An arginine on one of the target's helices is the most distinctive residue of this site, offering both a positive charge and a long aliphatic stem beside a stretch of leucines and valines. The target is a MerR family transcriptional regulator from Actinomycetes, and the binder is a helical minibinder of 73 residues. Every structure and every effect on binding described here is computed, and none is measured.

Target sequence: MAWSTSQLAELAGTTLKTVRHYHEIGLLEEPERAANGYKRYGVKHLVRLLRIRRLVDLGVPLSDIPAVGAGDERAERILRALDAELAASIERQQRMRRELAEILDNRASIDLPVDVKTLAEDLPEGQRSLLVAYSSILSPAAMSAIQEQLSAPPSDVAAQFEALPADAPEDVRRQLAQRLAPVVRQQQQDHPVLRDLEASSRWGGAIAQSVVVQALVEFYNEAHLDVLRRVHALLAEDDAGECRR

Starting binder: MSIKKIWEAMDVIFDNAPSQSFLKEVFKFIKSFKDGDLMIKFIFEYANGAKEAKGNPEKIRELLEKLKKKYGQ

Modelled complex:
Amino acid sequence: MAWSTSQLAELAGTTLKTVRHYHEIGLLEEPERAANGYKRYGVKHLVRLLRIRRLVDLGVPLSDIPAVGAGDERAERILRALDAELAASIERQQRMRRELAEILDNRASIDLPVDVKTLAEDLPEGQRSLLVAYSSILSPAAMSAIQEQLSAPPSDVAAQFEALPADAPEDVRRQLAQRLAPVVRQQQQDHPVLRDLEASSRWGGAIAQSVVVQALVEFYNEAHLDVLRRVHALLAEDDAGECRR
Amino acid sequence: MSIKKIWEAMDVIFDNAPSQSFLKEVFKFIKSFKDGDLMIKFIFEYANGAKEAKGNPEKIRELLEKLKKKYGQ
């Protein structure tokens, strides 16, 4: 019994391209040729293709298929590693389902994961509300940078900023911005992702901008906003040269 | 629309306010918006108009009253 390459692919439920690829990488043995030069595939090739297809369907990488095909102790280790990887994936997905169930039952907040929520409980309301807004839009890397900053003891400058009354005199606001700018610059040098929050957004720059602006206006007073815009101008002068702010 | 442009608009708003009490009125109106996209449009339109007024207090006051009517105050 002899089959063409096309007949073999059909019997195995695969494509001509796949059969040729398996020849190229050495997974499938070249068949004998008929007197007219055509390839003659037999049951041996079909059984091997069906085995390869089954292992691929289970998620075995092509590079591991020769080792698995040996059916020895190494083959067993490869299959056990794959099973462990699948078990870990199932466990992760089951955790995600449990978190969703808690949110749907109103037992947990959509706004903050449990581990971030604990950190936020000790923050002033303004900072906590900003953290909530950021957690919804920022990448994990950006959120990790913010968590690291919040875990450090606050500087005297940061404490003065937080306590700044809305009617603070202009001289106080200006001097505070001058002292805060180098602190913010250092934070951006330590965590470059903080320099461009739009690029760090999971939802795209326009959405991140809208959420950040609304949160700033909602949760900071006019004096805070004056200090922050002055800091931004000072940092822009340092980075951009004379023509930019 | 970028965050840099928002800070530039804030510079114009703070630099062109005729008084501290006027600035409080501007921010009171900004905080009254329920729609964040409209709030942002107001901020830019006010900042652009304030830049064109070149620090003239009467033009700045007229601008705020005009935009309060436009945006439903």
């Amino acid at each position: 019994m002899a089959w063409s390459t096309s007949q073999l692919a059909e019997l195995a439920g695969t494509t001509l391209k796949t059969v040729r690829h398996y020849h190229e990488i050495g997974l499938l043995e070249e068949p004998e040729r008929a007197a007219n030069g055509y390839k003659r595939y037999g049951v041996k090739h079909l059984v091997r293709l069906l085995r390869i297809r089954r292992l691929v369907d289970l998620g075995v990488p092509l590079s591991d298929i020769p080792a698995v095909g040996a059916g020895d102790e190494r083959a067993e280790r490869i299959l056990r590693a794959l099973d462990a990887e699948l078990a870990a994936s199932i466990e992760r997905q089951q955790r995600m389902r449990r978190e969703l169930a808690e949110i749907l039952d109103n037992r947990a907040s959509i706004d903050l994961p449990v581990d971030v929520k604990t950190l936020a409980e000790d923050l002033p309301e303004g900072q906590r509300s900003l953290l909530v807004a950021y957690s919804s839009i920022l990448s994990p890397a950006a959120m990790s940078a913010i968590q690291e900053q919040l875990s450090a003891p606050p500087s005297d400058v940061a404490a003065q900023f937080e306590a700044l009354p809305a009617d603070a005199p202009e001289d106080v606001r200006r001097q505070l911005a001058q002292r805060l700018a180098p602190v913010v610059r250092q934070q951006q040098q330590d965590h470059p992702v903080l320099r461009d929050l739009e690029a760090s957004s999971r939802w795209g720059g326009a959405i991140a901008q809208s959420v950040v602006v609304q949160a700033l206006v909602e949760f900071y007073n006019e004096a805070h906003l004056d200090v922050l815009r002055r800091v931004h101008a000072l940092l822009a002068e340092d980075d951009a040269g004379e023509c930019r702010r | 629309m970028s965050i840099k442009k928002i800070w530039e608009a804030m510079d114009v708003i703070f630099d062109n306010a005729p008084s501290q009490s006027f600035l409080k009125e501007v921010f009171k109106f900004i905080k009254s918006f329920k729609d964040g996209d409209l709030m942002i449009k107001f901020i830019f339109e006010y900042a652009n108009g304030a830049k064109e007024a070149k620090g003239n207090p009467e033009k700045i006051r007229e601008l705020l009253e005009k935009l309060k009517k436009k945006y439903g105050q």

That arginine is the target's R229, which the binder's first helix meets with W7, D11, F14 and D15. Throughout, residues with three-digit numbers belong to the target and the rest to the binder. Each trial is built on and compared with the best design so far, called the reference.

Trial 1 combines F14->R and G36->Y. In helix 1, F14 rests against the target's E222, L225, D226 and R229, while G36 in helix 3 only grazes Q214. The variant ranks far worse and cannot be placed reliably on the target. An arginine beside R229 could be repelled, and a tyrosine may not fit where glycine sat, but the two effects cannot be separated.

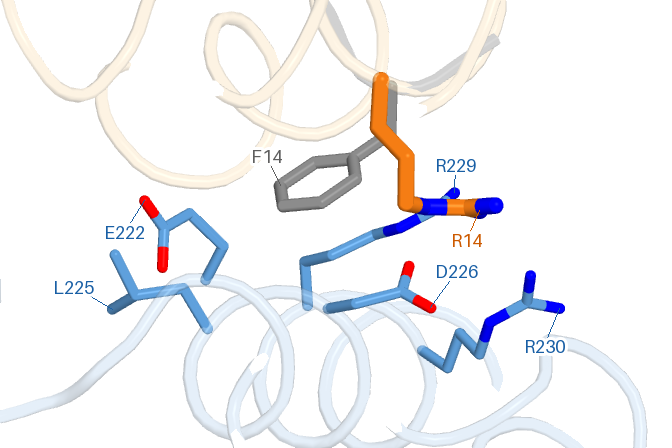
F14->R laid onto the earlier design's pose, with the old side chain gray, the new one orange and target residues E222, L225, D226, R229 and R230 blue. The close-ups each come from a single predicted structure, whose polar contacts are dashed; a bond that most other predictions lack is treated as absent in the text.

Trial 2 makes two substitutions in helix 1, I3->N and W7->V. I3 contacts the target's E198 and V212, with a backbone hydrogen bond to E198, and W7 lies against L216, L228, R229 and H232. The modelled interaction gets weaker, and no dependable pose emerges. Both substitutions remove nonpolar surface, so either could be responsible.

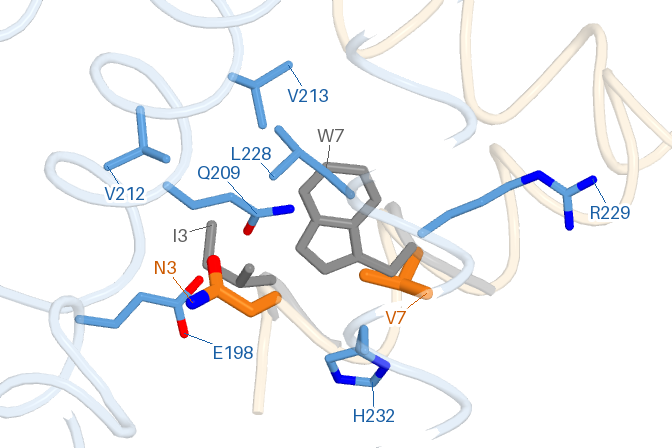
W7->V and I3->N, with target residues E198, Q209, V212, V213, L228, R229 and H232.

Trial 3 is D11->Q, replacing an aspartate that forms a salt bridge with the target's R229. It underperforms in silico. The binder's placement is uncertain, so the contacts cannot tell us whether the missing charge or the longer side chain is the cause.

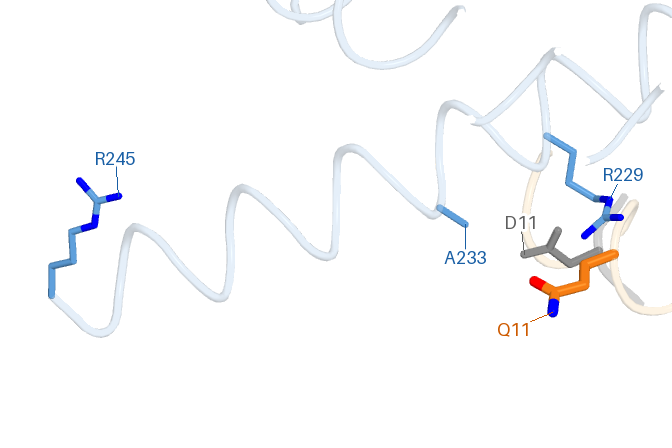
D11->Q, with target residues R229, A233 and R245.

Trial 4 tests W7->L alone, exchanging the indole that spans the target's L216, L228, R229 and H232 for a smaller hydrophobic group. The predicted loss is large, and the complex has no trustworthy pose. Hydrophobicity alone seems insufficient here: leucine probably cannot cover what a broad, flat ring covers.

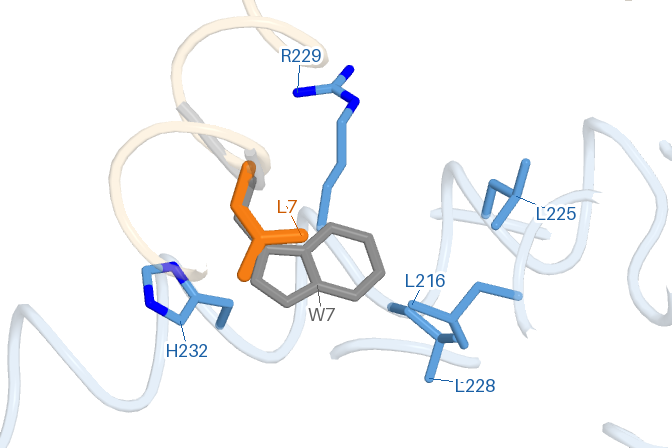
W7->L, with target residues L216, L225, L228, R229 and H232.

Trial 5 is S2->L, at the start of helix 1, where serine makes a backbone hydrogen bond to the target's Q209. This variant ranks far better and becomes the reference. L2 keeps the hydrogen bond and adds packing against Q209 and V213, although the binder's M1 stops packing against Q209. The likely benefit is that leucine covers the nonpolar V213, extending the hydrophobic interface to the end of the binder's helix.

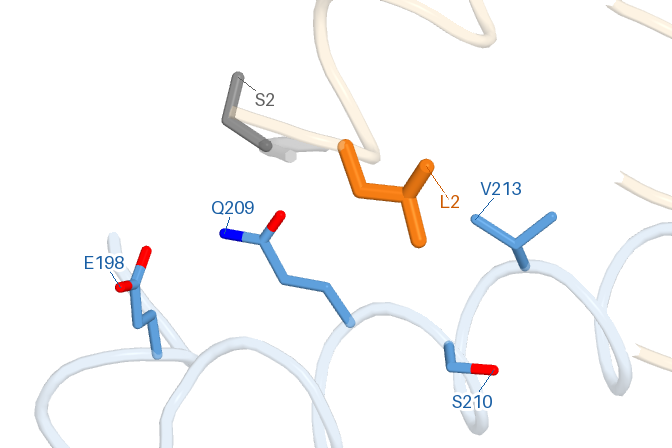
S2->L, with target residues E198, Q209, S210 and V213.

Trial 6 pairs D11->A with D15->N, neutralizing the aspartates that form salt bridges with the target's R229. The result is a predicted loss. A11 still leans on R229, but N15 hardly reaches it. Nearby, W7 picks up L225 while F14 loses L225 and R229. Leaving the arginine without an acidic partner plausibly costs something, though the shifted packing may contribute too.

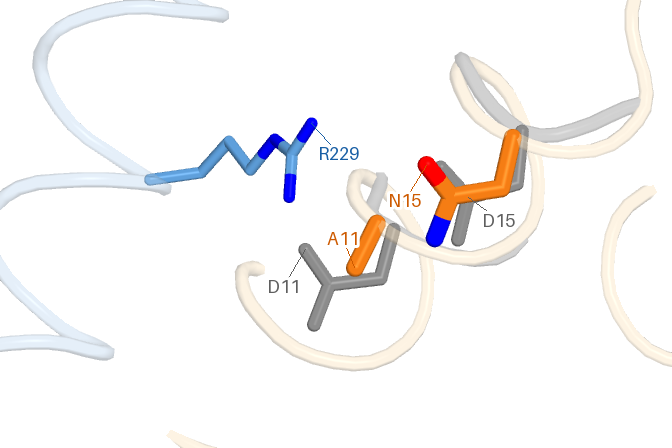
D11->A and D15->N, with target residue R229.

Trial 7 brings L2->E and Q20->P. L2 lies against the target's Q209 and V213, and Q20 in helix 2 just brushes D167, A168 and R173. The pair ranks worse than the reference. E2 retains only the backbone hydrogen bond, and P20 makes no lasting contact. M1 regains its packing on Q209, and F14 loses E222. Giving up the leucine's packing is a likely cause, but proline could also disturb helix 2.

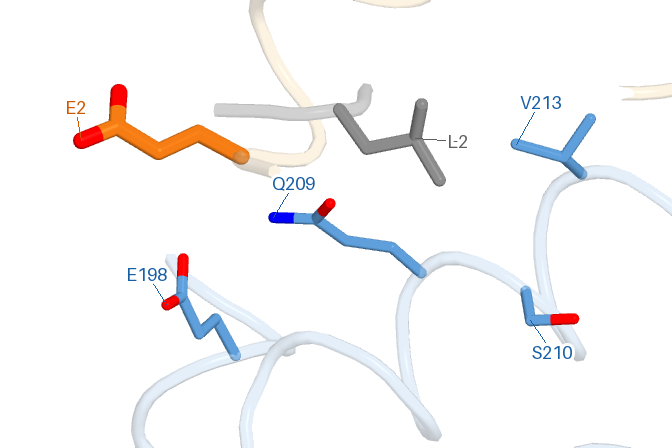
L2->E, with target residues E198, Q209, S210 and V213.

Trial 8 joins F14->V to I40->Y. F14 covers the target's E222, L225, D226 and R229, while I40 in helix 3 touches V213. The modelled interaction gets much weaker, with no reliable arrangement of the chains. Valine is short and less suited to a helix, and tyrosine may crowd V213, so the loss cannot be assigned to just one.

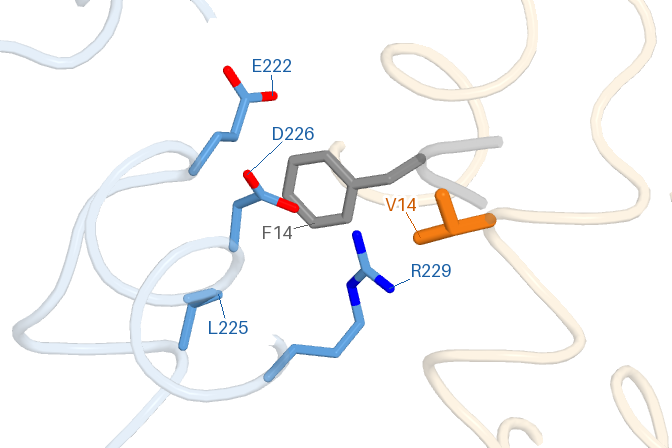
F14->V, with target residues E222, L225, D226 and R229.

Trial 9 is F27->N in helix 2, where the ring sits against the target's E222 and L225. It underperforms by a wide margin in silico and yields no credible pose. F27 shares those target residues with F14, so a small polar amide probably breaks up a continuous nonpolar surface.

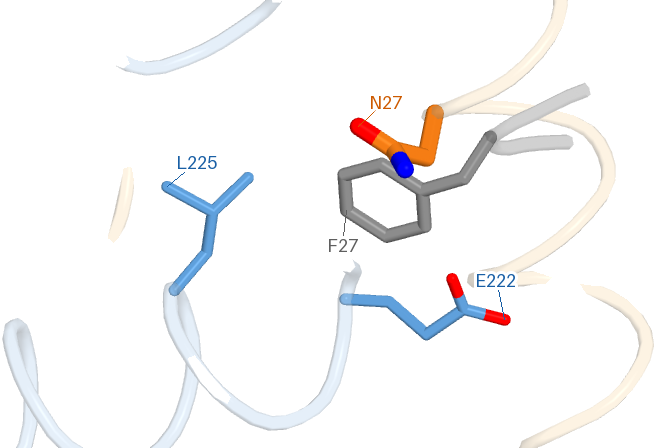
F27->N, with target residues E222 and L225.

Trial 10 makes the same exchange in helix 1, F14->N, at the ring contacting the target's E222, L225, D226 and R229. A large predicted loss follows, again without a settled pose. Here position 14 is isolated, and arginine, valine and asparagine all fit one inference: this spot favors a large nonpolar face over L225 and the stems of its charged neighbors.

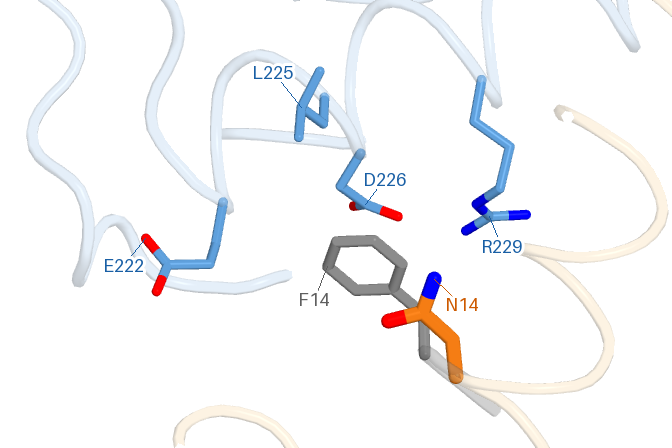
F14->N, with target residues E222, L225, D226 and R229.

Trial 11 combines M1->S and I6->F. The terminal M1 has a backbone hydrogen bond to the target's Q209, and I6 in helix 1 touches V213. The variant outperforms the reference in silico, so both substitutions are carried forward alongside L2. S1 only skims E198 and Q209, whereas F6 reaches across V213, L216 and V217. Fuller coverage of that hydrophobic patch is the likelier explanation, though neither substitution is tested alone.

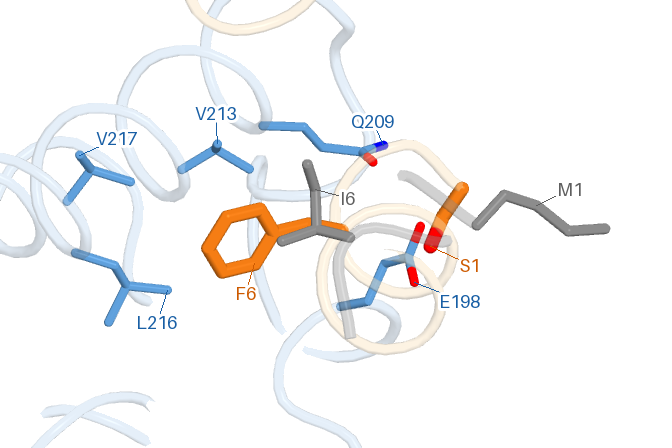
I6->F and M1->S, with target residues E198, Q209, V213, L216 and V217.

Trial 12 is Q20->Y. In the current reference, Q20 hydrogen bonds to the backbone of D167 and A168 in a target loop. The ranking is about the same, and the reference keeps glutamine. Y20 bonds instead to the backbone of A166 and A223 and rests against R173 and E222, apparently trading one set of contacts for another of similar worth.

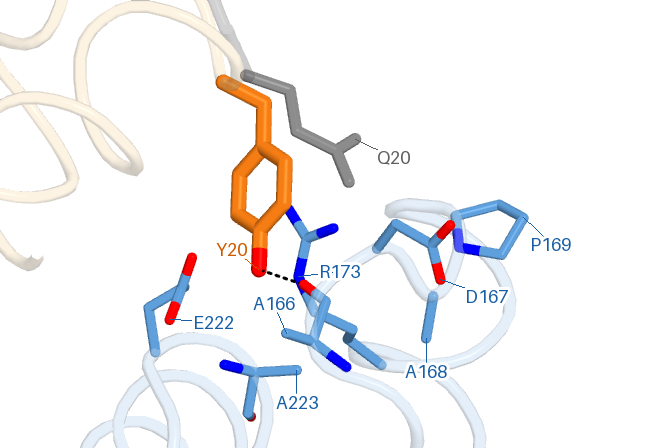
Q20->Y, with target residues A166, D167, A168, P169, R173, E222 and A223.

Trial 13 introduces W7->D and M39->V. W7 contacts the target's L216, L228, R229 and H232, and M39 in helix 3 lies along Q214 and V217. This design ranks far worse, and its position on the target is unresolved. Aspartate could in principle pair with R229, but it would also put a charge beside leucines and remove the indole. Shortening M39 may add to the cost.

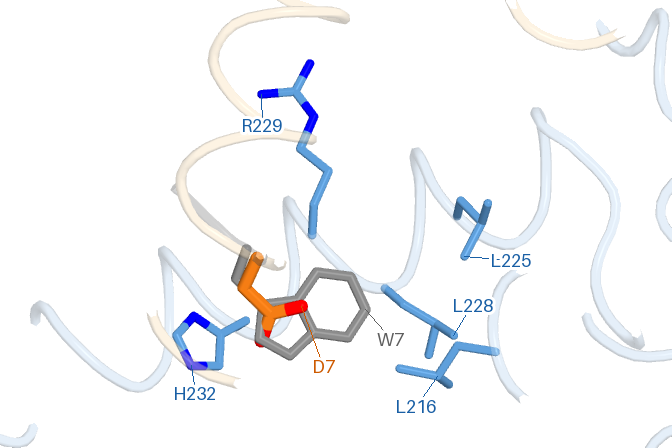
W7->D laid onto the earlier design's pose, with target residues L216, L225, L228, R229 and H232.

Trial 14 tries F27->A, removing the ring that meets the target's E222 and L225. The modelled interaction gets weaker. A27 keeps contact with E222 but not L225, which suggests that reaching the leucine matters. The loss is milder than with asparagine, perhaps because alanine is nonpolar and favors helices, although the two trials have different references.

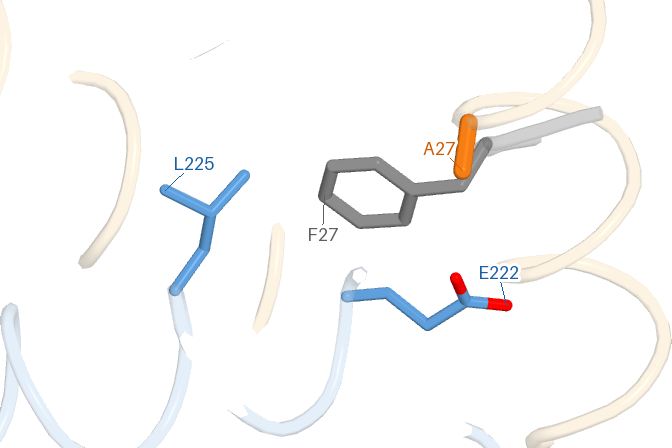
F27->A, with target residues E222 and L225.

Trial 15 is D11->S, at an aspartate salt-bridged to the target's R229. Predicted binding is essentially unchanged, and D11 stays. S11 makes only glancing contact with R229, while W7 gains L225. This salt bridge therefore looks dispensable here, possibly because D15 remains. The earlier loss with glutamine may reflect its length or the different reference more than the missing charge.

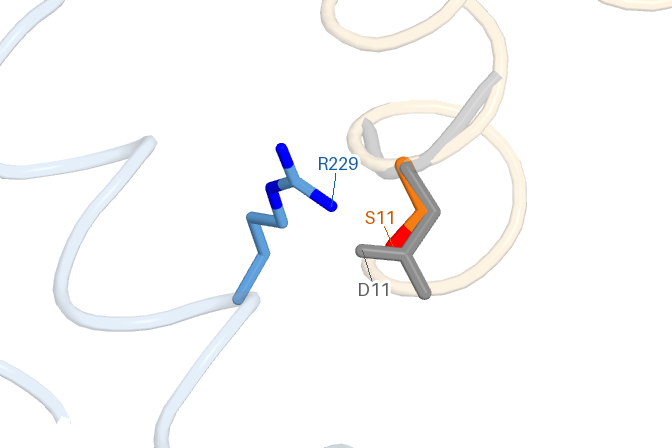
D11->S, with the old binder laid onto the new pose beside target residue R229.

Trial 16 is K31->R in helix 2, where lysine hydrogen bonds to the backbone of the target's V217 and Y220. The variant ranks about level with the reference and is not carried forward. R31 preserves those bonds and adds a salt bridge to E222. Surface ion pairs often repay little more than the cost of shedding water, which may be the case here.

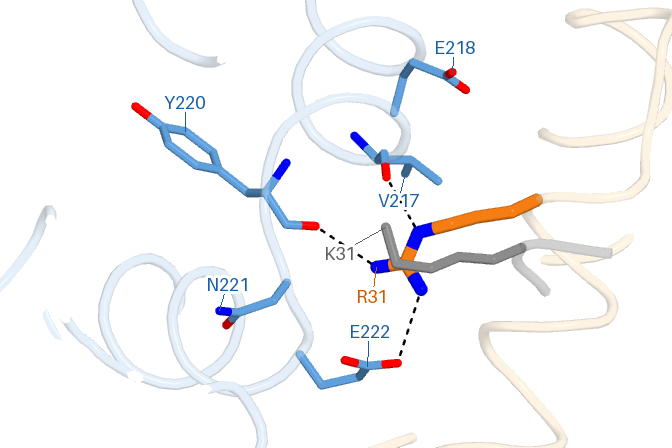
K31->R, with target residues V217, E218, Y220, N221 and E222.

The best design overall is the one from trial 11, carrying M1->S, S2->L and I6->F. It ranks far better than the start, and its interface is predicted with confidence.

Final binder: SLIKKFWEAMDVIFDNAPSQSFLKEVFKFIKSFKDGDLMIKFIFEYANGAKEAKGNPEKIRELLEKLKKKYGQ

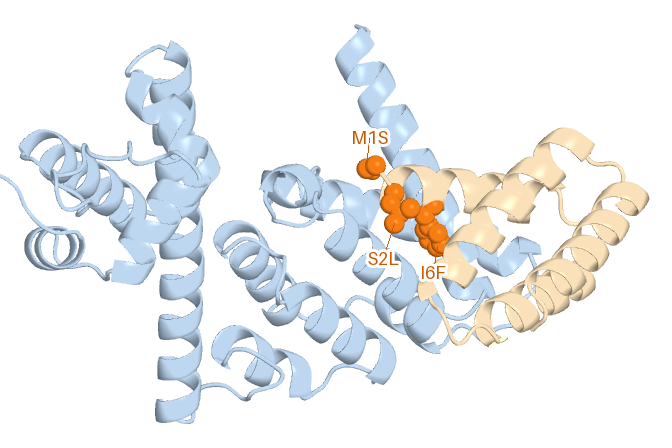
The whole final complex, with the target pale blue, the binder pale orange and the side chains that differ from the start as orange spheres.

For this target, the predictions favor broad nonpolar coverage of the helical surface from Q209 to H232. On the binder, that means leucine at position 2 against the target's Q209 and V213, and probably phenylalanine at 6 across V213, L216 and V217. It also means tryptophan at 7 against L216, L228, R229 and H232, and phenylalanines at 14 and 27 over E222 and L225. The binder's I3, M10, M39 and I40 add packing in the model, though their individual contributions are untested.

The polar positions appear more flexible. The predictions favor keeping an acidic partner for the target's R229, yet they tolerate serine at binder position 11 with D15 present, as well as tyrosine at 20 or arginine at 31, where new contacts bring no clear gain. They argue against shrinking the aromatics at 7, 14 and 27 or making them polar, putting a polar residue at 2, using glutamine at 11, and neutralizing 11 and 15 together.